# Mutating a nanobody against Taibaiella TonB

The target is the energy transducer TonB from Taibaiella, and the binder is a 118-residue nanobody. All structures and binding outcomes here are computed predictions, not assay measurements. Residues are numbered sequentially along each chain, not by an antibody scheme.

Target sequence: MKYLILILLFGVISPGLHAQQAIVANPVASVSEKERPQYPGGDAALKRYLCLNLRYPNKAIDQKIQGEVVVSFLIDEQGHISDIAATKGIGYGCDEEAIRVVKAMPKWQAGRLNGKPVKMTYNLPVVFELQEDGPEK

Starting design: QVKLEESGGGLVQAGGSLRLSCAASGSVSRIYIIGWFRQAPGKEREFVADINWSDGNTYYADSVKGRFTIYRDNYKNTVYLQMNSLKPEDTAVYYCNALRRFSPVEYWGQGTQVTVSS

The nanobody sits against a helical stretch of the target running from D43 to L52. Binder F47 and Y59 lie against target A44, I33 against target K47, and Y32 against target C51. Binder F37, N97, L99 and E106 gather around target R48. Further along CDR3, F102 rests on target L54, R55, Y56 and F128, while R100 and R101 pair with target E136 and E129.

Each candidate is made from, and compared with, the best design so far, called the parent sequence.

## 1. Y59L

Taken on its own, Y59L appears to favor predicted binding. In CDR2, the tyrosine lies against target D43 and A44, whereas leucine touches only A44. A compact nonpolar side chain may suit the alanine's methyl group, though the contacts alone do not explain the gain. Y59L enters the parent sequence.

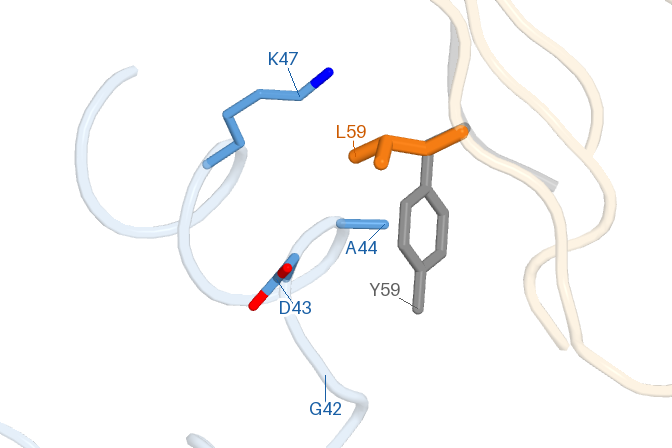
Y59L near target D43, A44 and K47, with the old side chain in gray, the new one in orange and target residues in blue. Each close-up shows one of several predicted models, with close polar atoms joined by dashes; the text follows the consensus of the predictions, so the two can differ.

## 2. Y32W, L59I, N97E

Together, Y32W, L59I and N97E within the binding region are predicted to disfavor binding. In CDR1, W32 adds target K47 to its contact with C51, and I59 extends from target A44 to D43 and K47. In CDR3, E97 turns a hydrogen bond with target R48 into a salt bridge.

However, the pose shifts. Binder F37 leaves R48, R100 loses its salt bridge to target E136, and F102 loses its backbone hydrogen bond to C51. These losses may outweigh the new contacts, and the parent sequence stands.

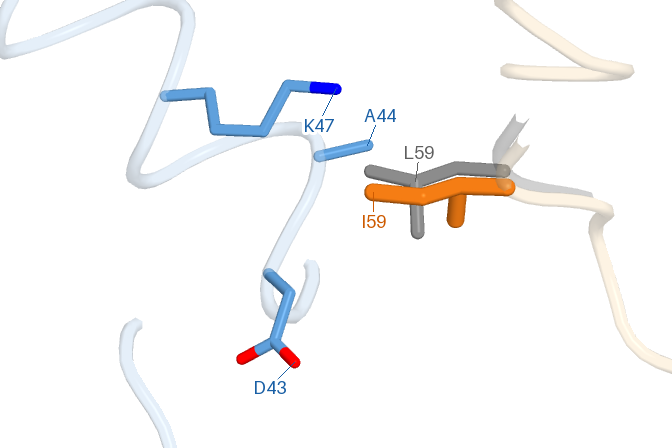
L59I beside target D43, A44 and K47.

## 3. Y32W

Y32W alone is a predicted loss for binding. The larger ring again keeps target C51 and reaches K47, so extra contact does not ensure a better design. Tryptophan may fit less comfortably against the helix, and could account for part of the previous result. Y32 stays.

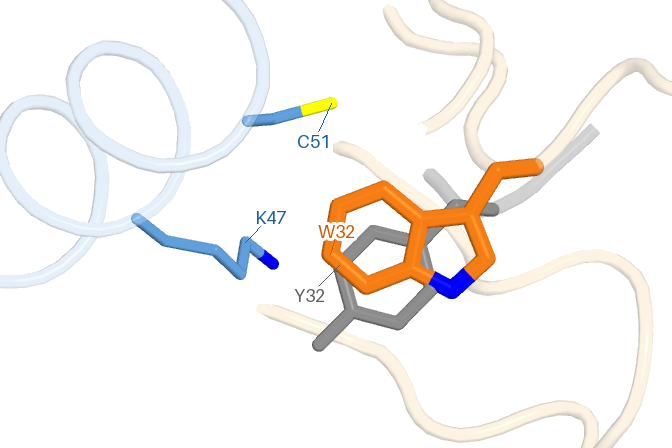
Y32W beside target K47 and C51.

## 4. R101K

By itself, R101K appears to weaken predicted binding. Lysine preserves this CDR3 position's salt bridge with target E129 but drops the hydrogen bond to the backbone of target V127. Arginine's broad guanidinium group can serve both partners at once, which suggests that charge is only part of its job. R101 stays.

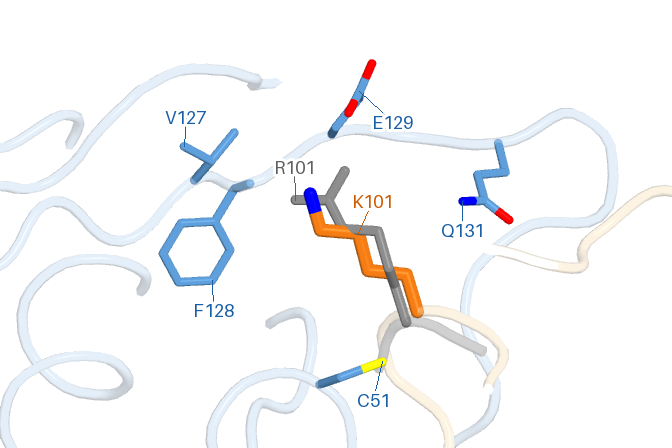
R101K with target V127, F128 and E129.

## 5. F102Y

F102Y, in CDR3, has a roughly neutral influence on predicted binding. Both residues hydrogen-bond backbone to backbone with target C51 and rest on L54 and Y56. Tyrosine gives up packing on target R55 and F128 but gains hydrogen bonds to the backbone of V127 and E129, apparently an even trade. The parent sequence keeps F102.

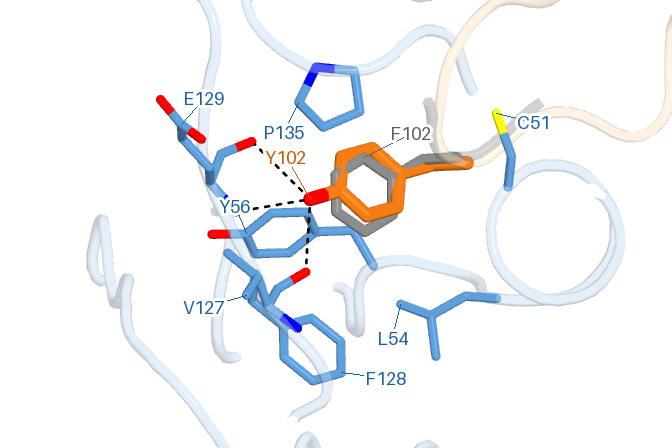
F102Y among target C51, L54, Y56, V127, F128 and E129.

## 6. L59H, N97R, F102Y

The combination of L59H, N97R and F102Y is a large predicted loss for binding. The candidate has no reliable pose, so its contacts cannot be read. In the parent sequence, L59 touches target A44, N97 hydrogen-bonds to target R48, and F102 engages C51 and the residues beyond it.

F102Y is tolerated alone, so suspicion falls on the other mutations. An arginine at 97 could repel R48, and histidine is a more polar partner for A44, but neither is tested separately. The set is dropped.

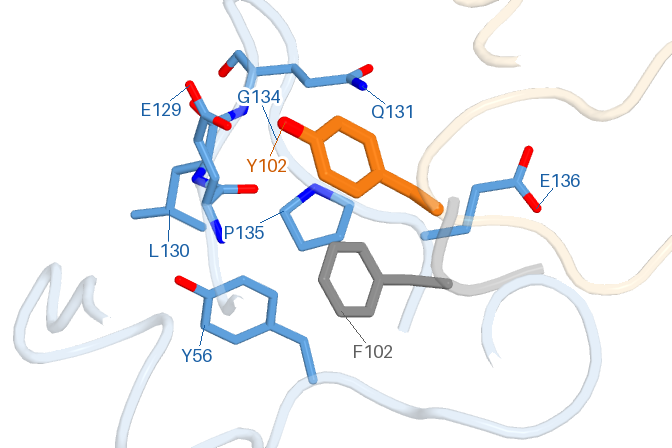
F102Y, with the candidate laid onto the parent's pose, near target Y56, E129, Q131 and P135.

## 7. L99I

On its own, L99I appears to improve predicted binding. This CDR3 position lies against target R48, C51 and L52 both before and after. Isoleucine branches closer to the backbone and may fit this patch better or steady the loop, but the unchanged contacts cannot settle that. L99I is carried forward.

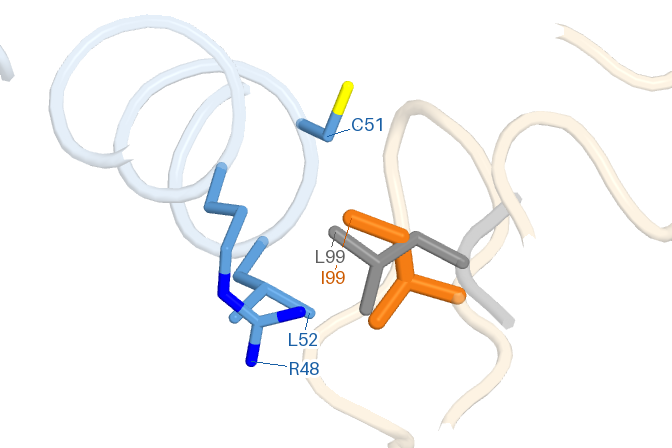
L99I against target R48, C51 and L52.

## 8. N52V

N52V, in CDR2, strongly disfavors predicted binding. The asparagine has no persistent contact with the target, yet with valine the model finds no dependable pose. No lost contact explains this, so an indirect effect on the binder's loops is possible. The mutation is not kept.

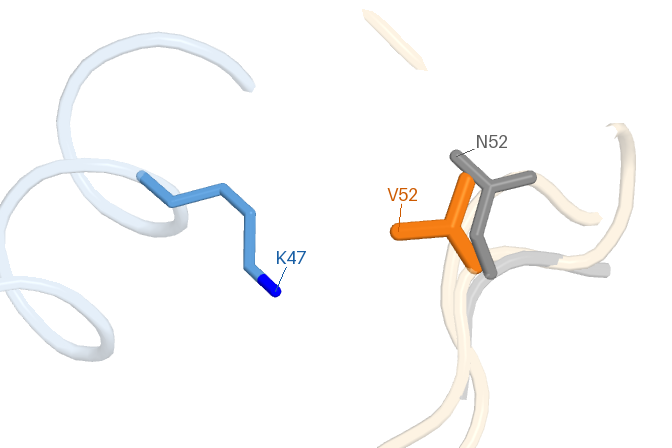
N52V near target K47, with the candidate laid onto the parent's pose.

## 9. Y32A, N97F, S103P

Combining Y32A, N97F and S103P is a large loss for predicted binding. A32 leaves target C51 and only grazes Q131, while F97 cannot keep the hydrogen bond to target R48. In CDR3, proline, which lacks a backbone NH, loses the backbone hydrogen bond that S103 makes with C51.

The binder also moves. Its I33, N52 and L59 gain contacts with target C51, K47 and D43, respectively, but F37 leaves R48, R30 loses a salt bridge to target E136, and F102 loses its backbone bond to C51. The blame cannot be assigned to any one mutation, and none is kept.

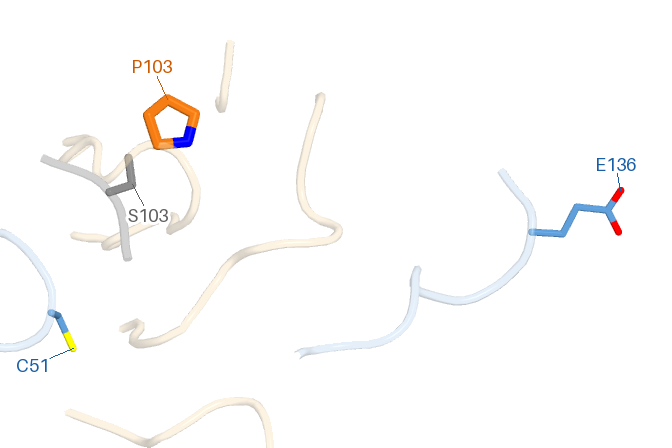
S103P with target C51 and E136.

## 10. V28I

In isolation, V28I appears to be binding-neutral in the prediction. Neither side chain at this CDR1 position makes lasting contact with the target, so the extra carbon presumably has little to act on. V28 stays.

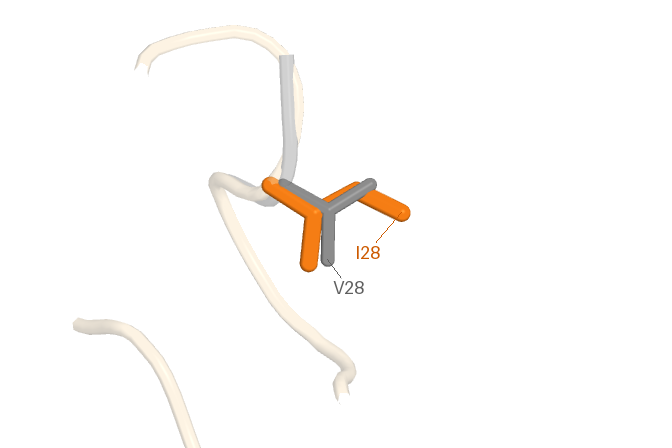
V28I, with the old binder laid onto the new pose and no target residue close enough to draw.

## 11. I33L, G35A, N52V

Together, I33L, G35A and N52V are predicted to favor binding. In CDR1, L33 keeps the packing on target K47, and A35 brushes target R48 where glycine has no regular contact. V52 lightly touches K47, and binder L59 now reaches target D43.

N52V alone is strongly unfavorable, so its effect seems to depend on residue 33, residue 35 or both. The new side chains may fit together around the nonpolar stems of K47 and R48, but none can take sole credit. All three enter the parent sequence.

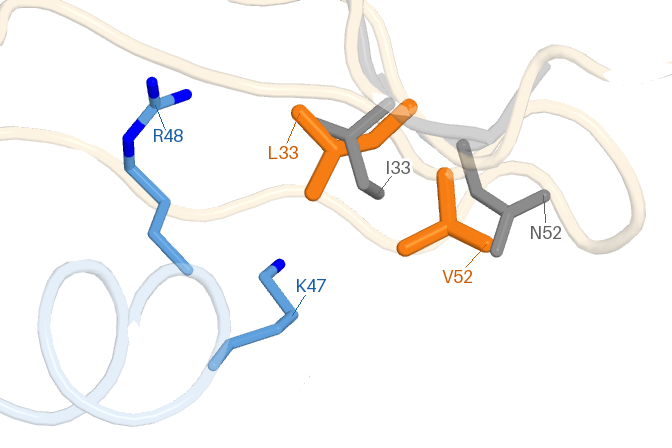
I33L and N52V with target K47 and R48.

## 12. L33V

L33V is predicted to be about binding-neutral. The smaller valine still lies against target K47, and binder R30 gains a hydrogen bond to the backbone of target D133. The preceding gain therefore does not seem to require leucine specifically. The parent sequence keeps L33.

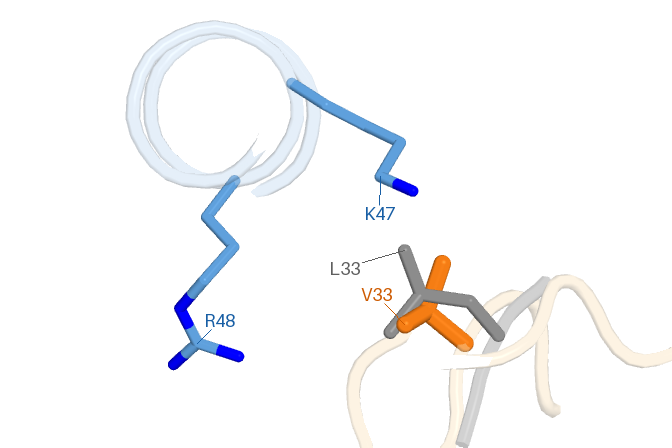
L33V with target K47 and R48.

## 13. V52I

Taken alone, V52I appears to leave predicted binding about the same. Like valine, isoleucine only skims target K47, suggesting room for an extra carbon but no reward for it. V52 stays.

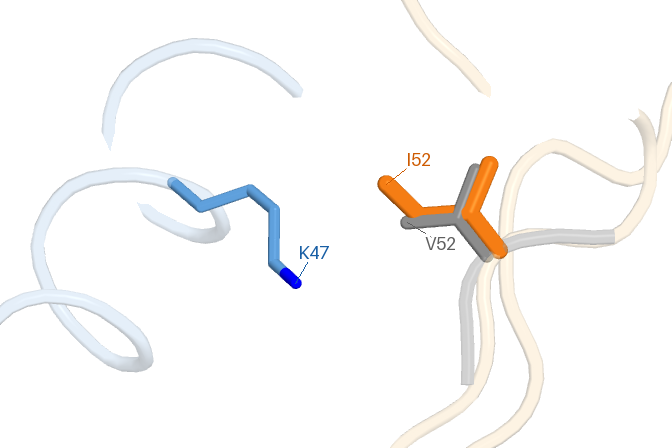
V52I near target K47.

## 14. D50Q

D50Q, in CDR2, has little influence on predicted binding. Aspartate forms a salt bridge with target K47, while the neutral glutamine lies against target A44 instead. Either the new packing compensates or the charge pair contributes little. D50 stays.

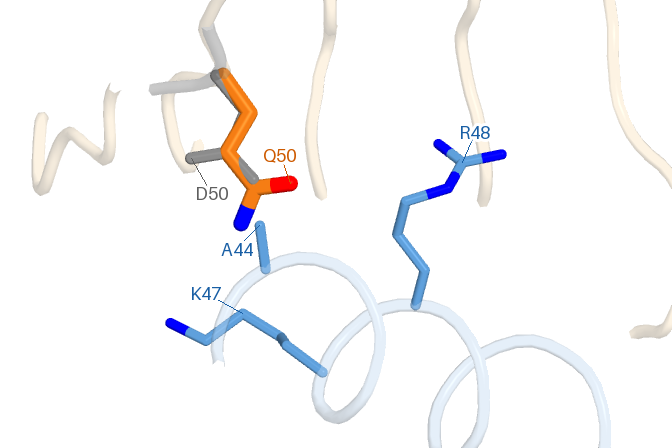
D50Q with target A44, K47 and R48.

## 15. L59F

L59F is roughly binding-neutral in the model. Phenylalanine keeps the contact with target A44 and loses the one with D43. Since a ring is tolerated here, the earlier gain from replacing tyrosine may involve its hydroxyl more than its size, although the parent sequences differ. L59 stays.

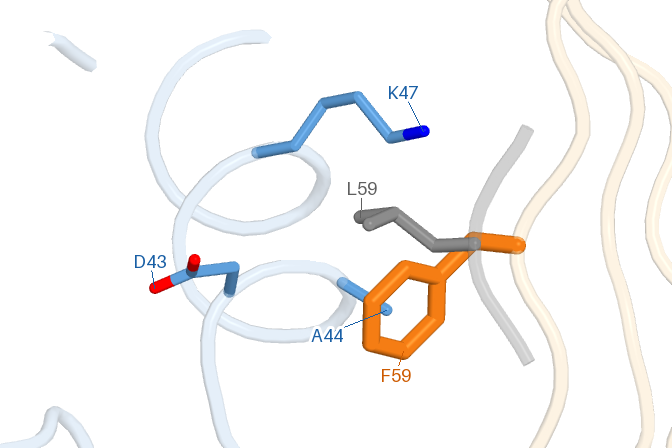
L59F beside target D43, A44 and K47.

## The resulting design

The best design is candidate 11, which carries I33L, G35A, N52V, Y59L and L99I. Its predicted binding is far better than that of the starting design, and its interface is modelled with confidence.

Final sequence: QVKLEESGGGLVQAGGSLRLSCAASGSVSRIYLIAWFRQAPGKEREFVADIVWSDGNTLYADSVKGRFTIYRDNYKNTVYLQMNSLKPEDTAVYYCNAIRRFSPVEYWGQGTQVTVSS

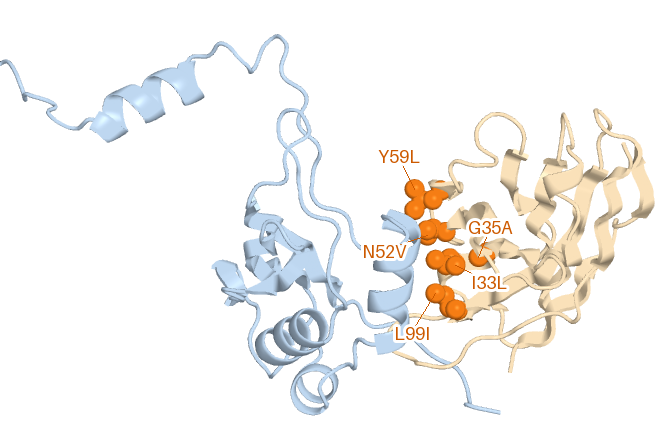
The whole final complex, with the target in pale blue, the binder in pale orange and the side chains that differ from the start as orange spheres.

## What this target wants

The predictions favor nonpolar side chains along the target helix: isoleucine at binder 99 against R48, C51 and L52, leucine or phenylalanine at 59 against A44, and leucine or valine at 33 against K47. Valine or isoleucine suits binder 52 in the background containing L33 and A35. At binder 32, tyrosine is preferred to tryptophan.

The favored designs also keep F37, N97 and E106 around target R48, and the backbone hydrogen bonds from binder 102 and 103 to target C51. Position 102 accepts phenylalanine or tyrosine against target L54 and Y56. Position 101 does better with arginine, which reaches both target E129 and the V127 backbone, while the charge at binder 50 appears optional.

The predictions argue against Y32W, R101K and N52V on its own. Replacing N97 or putting proline at 103 also calls for caution, though these are tested only in combinations. New contacts do not appear to pay when the binder shifts and loosens its modelled hold on target R48 and C51.